Point mutations in a nanobody modelled against an archaeal translation initiation factor

The target is the beta subunit of translation initiation factor 2, possibly a single domain of it, from an unclassified Candidatus Bathyarchaeota archaeon. The site spans a lysine- and arginine-bearing helix, the short loop after it, and a neighboring strand, loops and helix. All structures and changes in binding described here are computed, not measured.

Target sequence: MLNLEDWAHLKELPYSLLDKVKYLLSPQYFPEEPMASSSYEEMLRRALTLLPKKPVKSERFMIPSADTVIVGNRTIIRNFKTIASTLNRKPEHLLRFLCKEAGSAGSLRDDMAEIHGKFSRSQVNRFIRRYVQSYVICPVCKRPDTHLEKHERILYIVCDACGARSPVITR

Starting nanobody: EVQLVESGGGLVQAGGSLRLSCVASGITVSSRNMAWYRQPPGNERDWVATIQRDGTNYADSVKGRFTVSRDNAKNTLYLQMNSLEPEDTATYYCWDSYNFIWGQGTLVTVSS

Computed backbone of the complex, before any changes:
Amino acid sequence: MLNLEDWAHLKELPYSLLDKVKYLLSPQYFPEEPMASSSYEEMLRRALTLLPKKPVKSERFMIPSADTVIVGNRTIIRNFKTIASTLNRKPEHLLRFLCKEAGSAGSLRDDMAEIHGKFSRSQVNRFIRRYVQSYVICPVCKRPDTHLEKHERILYIVCDACGARSPVITR
Amino acid sequence: EVQLVESGGGLVQAGGSLRLSCVASGITVSSRNMAWYRQPPGNERDWVATIQRDGTNYADSVKGRFTVSRDNAKNTLYLQMNSLEPEDTATYYCWDSYNFIWGQGTLVTVSS
């Protein structure tokens, strides 16, 4: 009999998917249906439907486009904190990367970022995509549901979807 | 250790030209996005120009008059300043975007 505690336990442990399927294939879940060899795939499919669905292949993850305004010799990103929170990243970390890409200094002001120099919306979005590829996307499962952990001076991308821990490869 | 040393500043008449140099050590100029800034007397440090791996970007007030370039063999960043105006009077600084490091600055004075 599957209950919420059993499900949470299976979901939270680093058990192989096979162990979870074996638990769900026990007789108490399929007492009425005969199991034939040609129906093995159907039995497996039914067992998999009883697991919590992993998120399907991520829908295209959608980063808000930078709301970029050029004022004099400065580029203002008005929705900067929204972008950082969408990426589950600290605004300071994102800004430091953008400044490296831009080659200019910058600062945070309230919800916005300011970068010295005149950069188009497309240039700013390109810098943000590079950040996402380097620091946000899980190298194993390609999902953006990640956070950063630092261990012994090495920065890791830790995937909340697949559990992988991958060292950040910076260029 | 990383070091940036600017030179080439001095006194020049309006309409004249100067070339500033920023010699780098501890980094390779060719692989960096770098910038020139200037600080007019009594004012904040202002962005002048940026050189990226595949492009350059200029402040409006210097566009067409100033050119940023680099010489990889000498590990040096340059700022060629033409048609100088009294408003260009400032201490000029080189900036390394990767290490967030300034040089010591070189003073440019443009007399009218």

Residues are numbered sequentially along each chain, not by an antibody scheme. Each mutant is compared with the template, the best design so far, and its mutations are carried forward only if it becomes the new template.

(1) Asparagine is placed at CDR2 position 52 of the binder, where glutamine hydrogen-bonds to the backbone of target Glu101. Predicted affinity increases, and the mutant becomes the template. Asn52 bonds instead to the backbone of target Ala102 and rests against that residue. Binder Arg53 gains a salt bridge to target Glu101 and binder Asp54 one to target Arg130, suggesting that the shorter amide lets CDR2 settle closer.

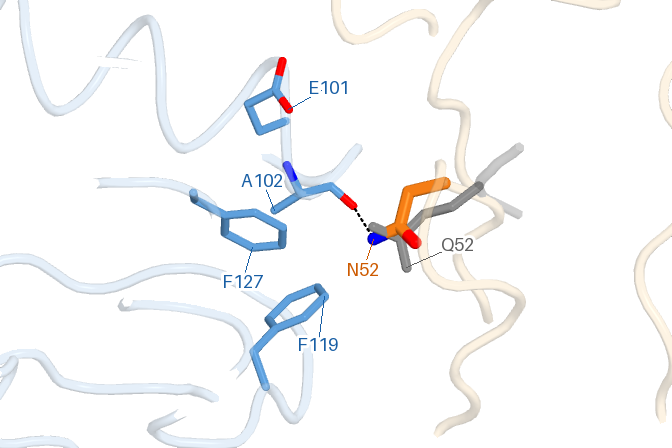
Asparagine in place of Gln52 near target Glu101 and Ala102, with the old side chain gray, the new one orange and target residues blue. These views use one predicted model apiece and draw its polar contacts as dashes; the text counts only contacts that most of the models share.

(2) The mutation is lysine in place of binder Thr50, a CDR2 residue that lies against target Gly103 and hydrogen-bonds to Ser104. A large loss is predicted. The complex cannot be modelled reliably, probably because a long, charged side chain has neither room nor a counter-charge against this loop.

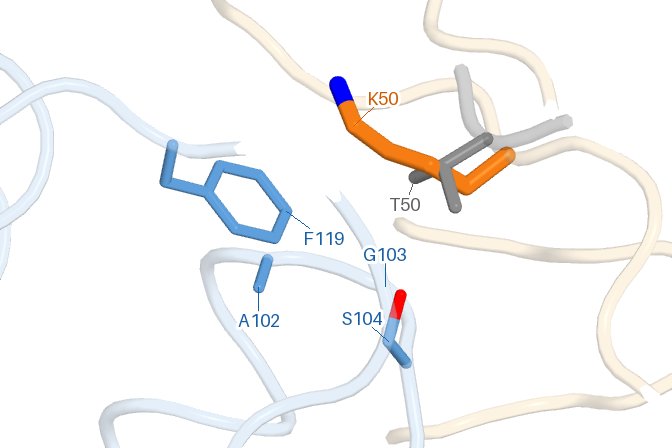
Lysine in place of Thr50, with target Ala102, Gly103, Ser104 and Phe119.

(3) Alanine replaces binder Ser97, which touches target Gly103 from CDR3. Predicted affinity is essentially unchanged. Alanine makes the same contact, so the hydroxyl appears dispensable in this template.

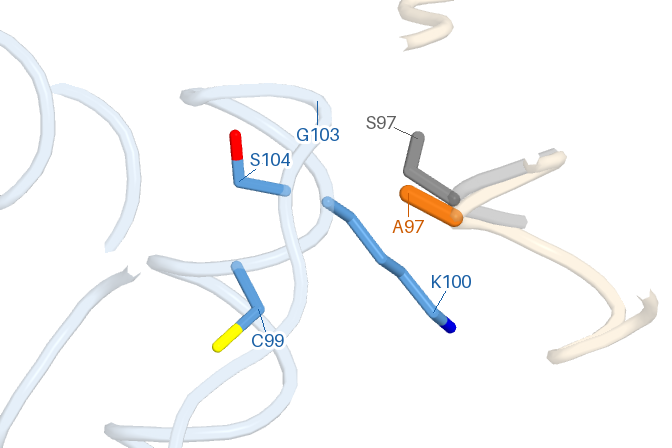
Alanine in place of Ser97 near target Lys100 and Gly103, with the old binder laid onto the new pose.

(4) This mutant has tyrosine in place of binder Asn57, which in CDR2 hydrogen-bonds to the backbone of target Lys118 and contacts Phe119. The calculation has no real preference, and asparagine stays. Tyrosine keeps the Phe119 contact and reaches target Gln123 with a hydrogen bond, but gives up the backbone bond. The two changes may cancel.

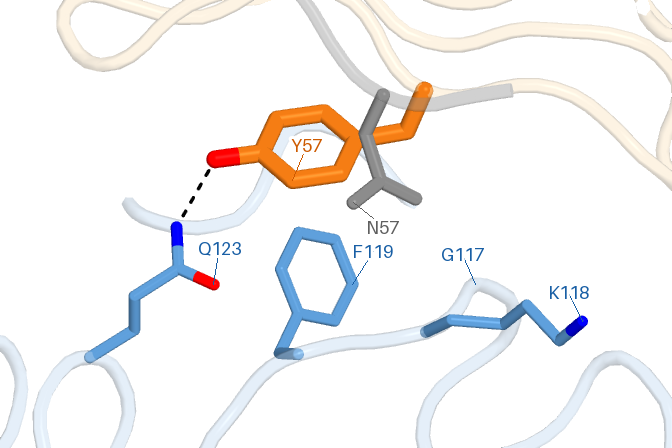
Tyrosine in place of Asn57, with target Lys118, Phe119 and Gln123.

(5) Proline is substituted for binder Phe100, a CDR3 residue lying against target Arg96. The mutant is predicted to bind more tightly and becomes the template. Pro100 makes no lasting contact with the target. Elsewhere, binder Trp95 gains contact with target Gly103, while binder Asp54 gains a hydrogen bond to target Gln123 and loses its salt bridge to Arg130. The benefit may be indirect, arising from a change in the shape of CDR3.

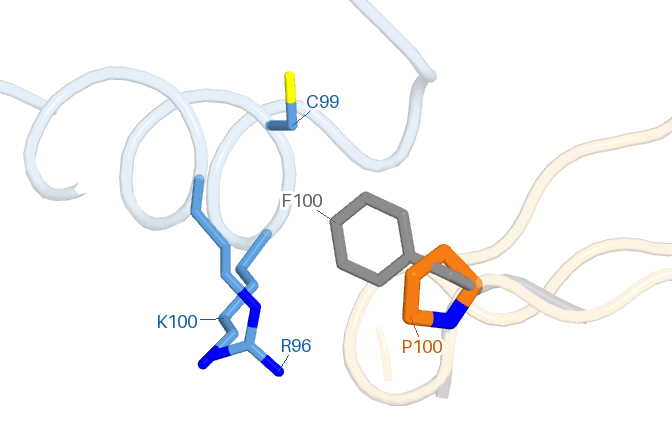
Proline in place of Phe100, with target Arg96, Cys99 and Lys100.

(6) The binder receives phenylalanine in place of Asn52 and glycine in place of Ser97. Asn52 hydrogen-bonds to the backbone of target Ala102, while Ser97 now bonds to the backbone of target Lys100 and touches Lys100 and Gly103. The pair is strongly disfavored by the calculation, and no dependable binding arrangement emerges. The ring cannot make the amide's hydrogen bond and may crowd the site, and glycine may loosen CDR3, but their effects cannot be separated.

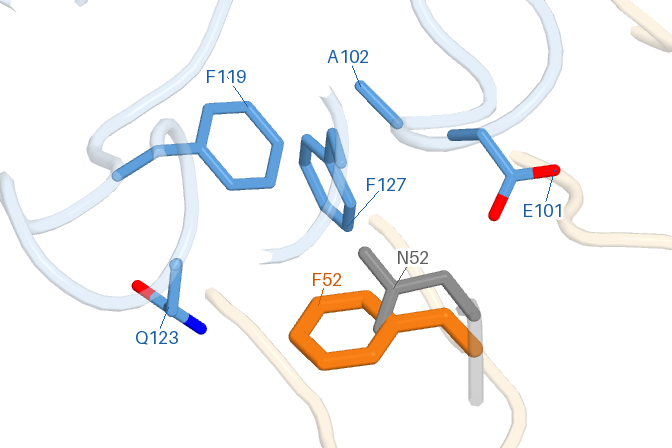
Phenylalanine in place of Asn52, with target Glu101, Ala102, Phe119 and Phe127.

(7) Tyrosine in place of binder Asn52 is combined with serine in place of Asp54. Asn52 bonds to the backbone of target Ala102, and Asp54 hydrogen-bonds to target Gln123 and forms a salt bridge with Arg126. This mutant is expected to be a much weaker binder, and its placement is uncertain. Bulk at position 52 is a plausible cause shared with mutant 6, although losing the charge at position 54 could also be responsible.

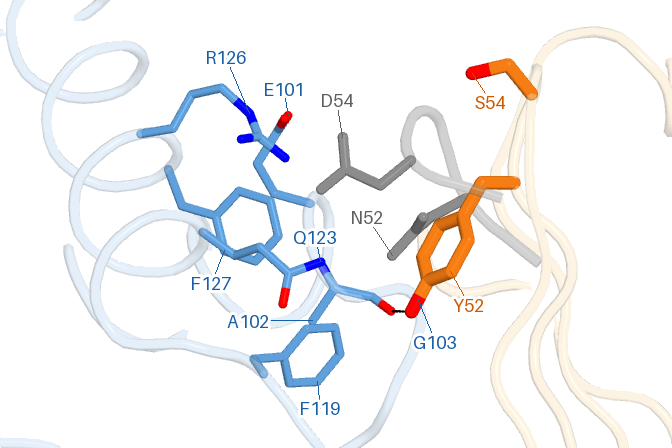
Tyrosine in place of Asn52 and serine in place of Asp54, with target Ala102, Gln123 and Arg126.

(8) CDR3 of the binder takes alanine in place of Ser97 and aspartate in place of Pro100. The serine bonds to the backbone of target Lys100 and touches Lys100 and Gly103, while the proline has no regular partner. The result is a predicted gain, and both mutations enter the template. Ala97 keeps the close contacts without the hydrogen bond, Asp100 finds no lasting partner, and binder Thr50 gains a bond to the backbone of target Gly103. An acidic residue may suit the nearby basic helix. However, alanine alone was tested only in an earlier template, so neither mutation can be given the credit.

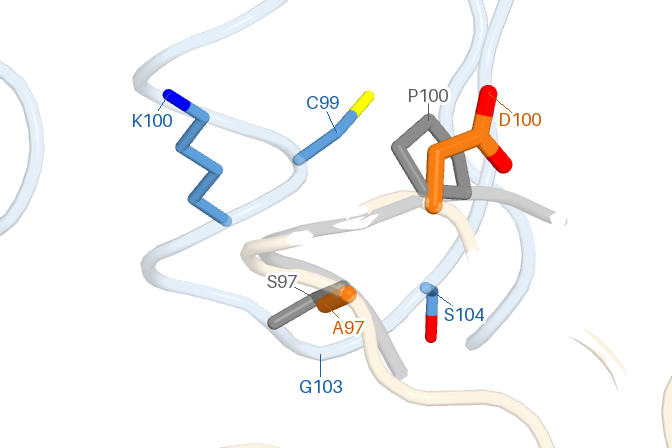
Alanine in place of Ser97 and aspartate in place of Pro100, with target Cys99, Lys100, Gly103 and Ser104.

(9) Tyrosine replaces binder Ala35, a CDR1 residue that only grazes target Gly103. Predicted affinity decreases sharply, and the model finds no convincing complex. The faint contact of alanine probably reflects a narrow gap, too small for an aromatic ring.

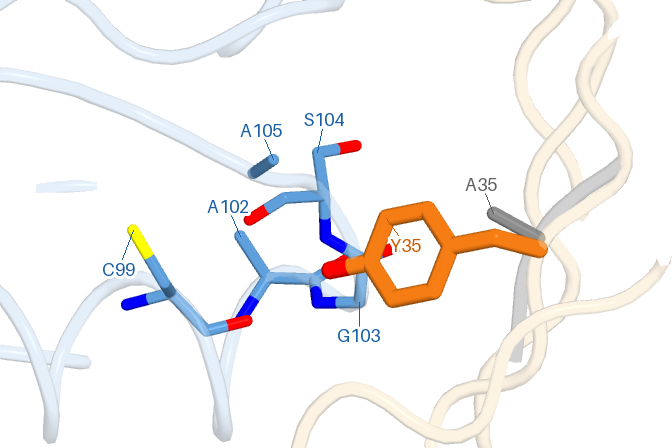
Tyrosine in place of Ala35 near target Gly103, Ser104 and Ala105, with the mutant laid onto the earlier design's pose.

(10) Lysine is introduced in place of binder Ser31, a CDR1 residue with no persistent target contact. The mutation is neutral in the calculation. Lysine likewise stays clear of the target, which probably explains why its charge is tolerated.

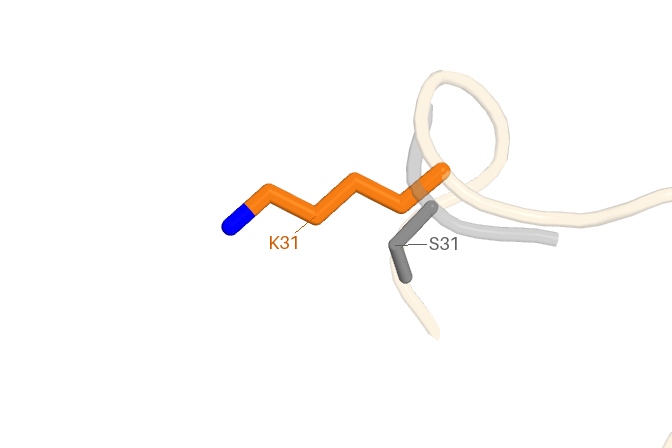
Lysine in place of Ser31, with no target residue near enough to be drawn.

(11) Histidine takes the place of binder Asn33, which hydrogen-bonds from CDR1 to the backbone of target Lys100 and Glu101. The mutant is predicted to bind far more weakly. Histidine retains these bonds and adds contact with Glu101, so the contacts do not explain the loss. The larger, rigid ring may fit poorly so close to the target backbone.

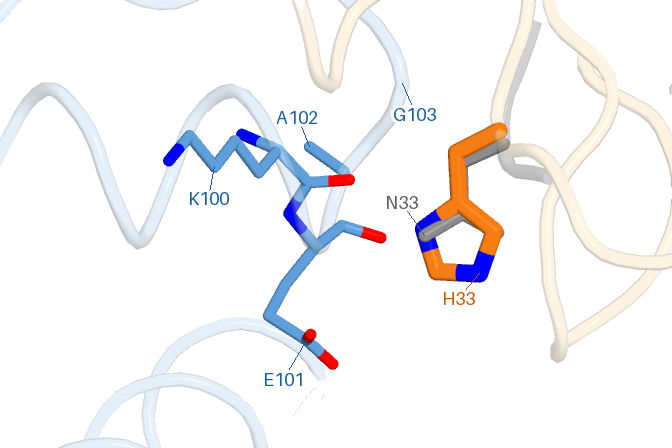
Histidine in place of Asn33, with target Lys100, Glu101, Ala102 and Gly103.

(12) Histidine in place of binder Asn33 is paired with threonine in place of Asn57. Asn33 bonds to the backbone of target Lys100 and Glu101, and Asn57 touches target Lys118 and bonds to its backbone. The predicted loss is large, with no trustworthy model of the complex. Histidine alone produces a large predicted loss in mutant 11, so little can be concluded about threonine.

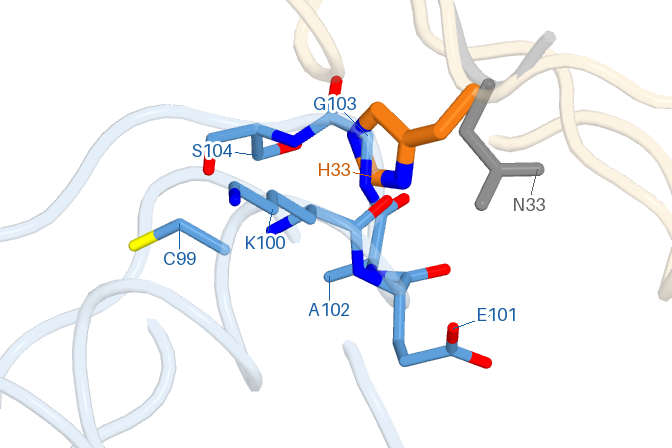
Histidine in place of Asn33 near target Lys100 and Glu101, with the mutant laid onto the earlier design's pose.

(13) Lysine in place of binder Thr50 is tested in the current template, where threonine lies against target Gly103 and hydrogen-bonds to its backbone and to Ser104. The calculation strongly disfavors it. As in mutant 2, the binder cannot be placed with confidence, which supports a need for a compact side chain here.

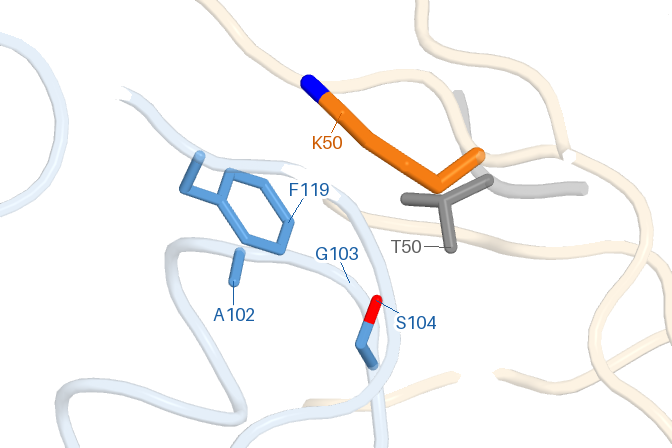
Lysine in place of Thr50, with target Gly103, Ser104 and Phe119.

(14) The mutation is histidine in place of binder Tyr98, which rests against target Lys100 from CDR3. Predicted binding stays about level, and tyrosine is retained. Histidine preserves the contact, and its backbone hydrogen-bonds to target Arg96. Either ring seems adequate beside the lysine.

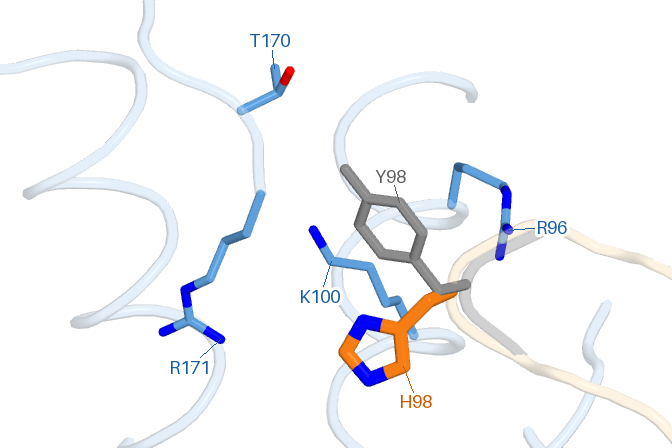
Histidine in place of Tyr98, with target Arg96, Lys100, Thr170 and Arg171.

(15) Tyrosine in place of binder Asn57 is tested in the current template, where asparagine touches target Lys118 and bonds to its backbone. The mutant is expected to be a stronger binder and becomes the template. Tyr57 lies against target Phe119 and hydrogen-bonds to Gln123, while binder Tyr98 gains contact with target Arg171 and a bond to its backbone. Unlike in mutant 4, the Phe119 contact is new relative to the template. That, or the altered CDR3 and its reach to Arg171, may explain the different outcome.

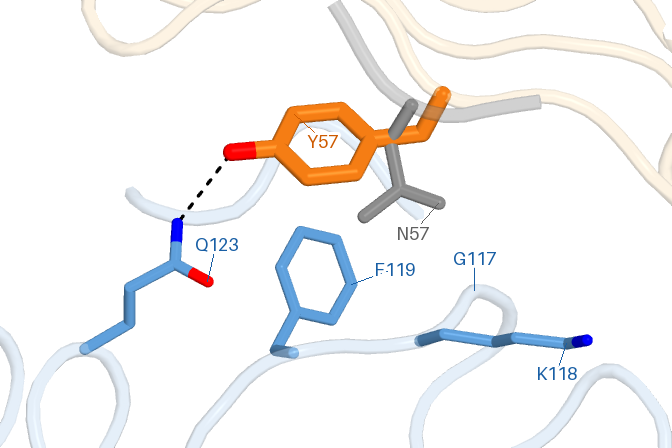
Tyrosine in place of Asn57, with target Gly117, Lys118, Phe119 and Gln123.

(16) Isoleucine replaces binder Val29, which has no consistent target contact in CDR1. No appreciable change in affinity is predicted, and valine stays. Isoleucine also makes no lasting contact, so the extra carbon seems to have little bearing on the interface.

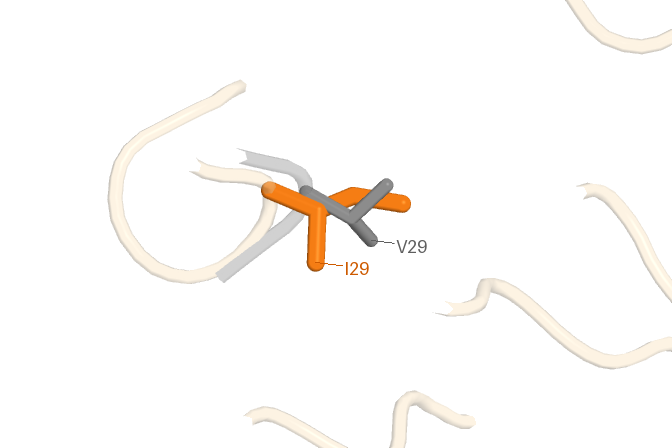
Isoleucine in place of Val29, with no target residue close enough to be shown.

The best design overall is mutant 15, which differs from the start by Asn52, Tyr57, Ala97 and Asp100. It is predicted to bind far more tightly than the starting nanobody, and its interface is modelled with confidence.

Final nanobody: EVQLVESGGGLVQAGGSLRLSCVASGITVSSRNMAWYRQPPGNERDWVATINRDGTYYADSVKGRFTVSRDNAKNTLYLQMNSLEPEDTATYYCWDAYNDIWGQGTLVTVSS

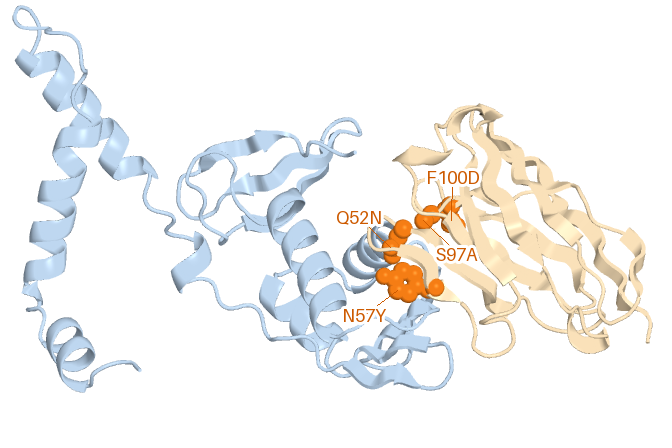
The whole final complex, with the target pale blue, the binder pale orange and the side chains that differ from the start as orange spheres.

The predictions favor compact, polar side chains against the target segment from Lys100 to Ser104, which offers mainly backbone hydrogen bonds. Binder Asn33, Thr50 and Asn52 supply these, with a small residue at position 35. Binder Tyr37, Trp47 and Trp95 provide aromatic contact with target Asn73, Gly103 to Ala105, His116 and Gly117, although no mutant tests their importance.

Around this center, the modelled interface pairs opposite charges: binder Arg53 with target Glu101, Asp54 with target Arg126, and Asp60 with target Lys118. Tyrosine at binder position 57, reaching target Phe119 and Gln123, is favored only in the later template. In CDR3 the calculation prefers Ala97 together with Asp100, which touches target Arg96 in the final model, and it does not require an aromatic residue at position 100. Binder positions 29, 31 and 98 tolerate the mutations tried.

What the predictions argue against is added bulk at the center: histidine at binder position 33, tyrosine at 35, lysine at 50 and probably aromatic rings at 52, although those were tested only alongside other mutations.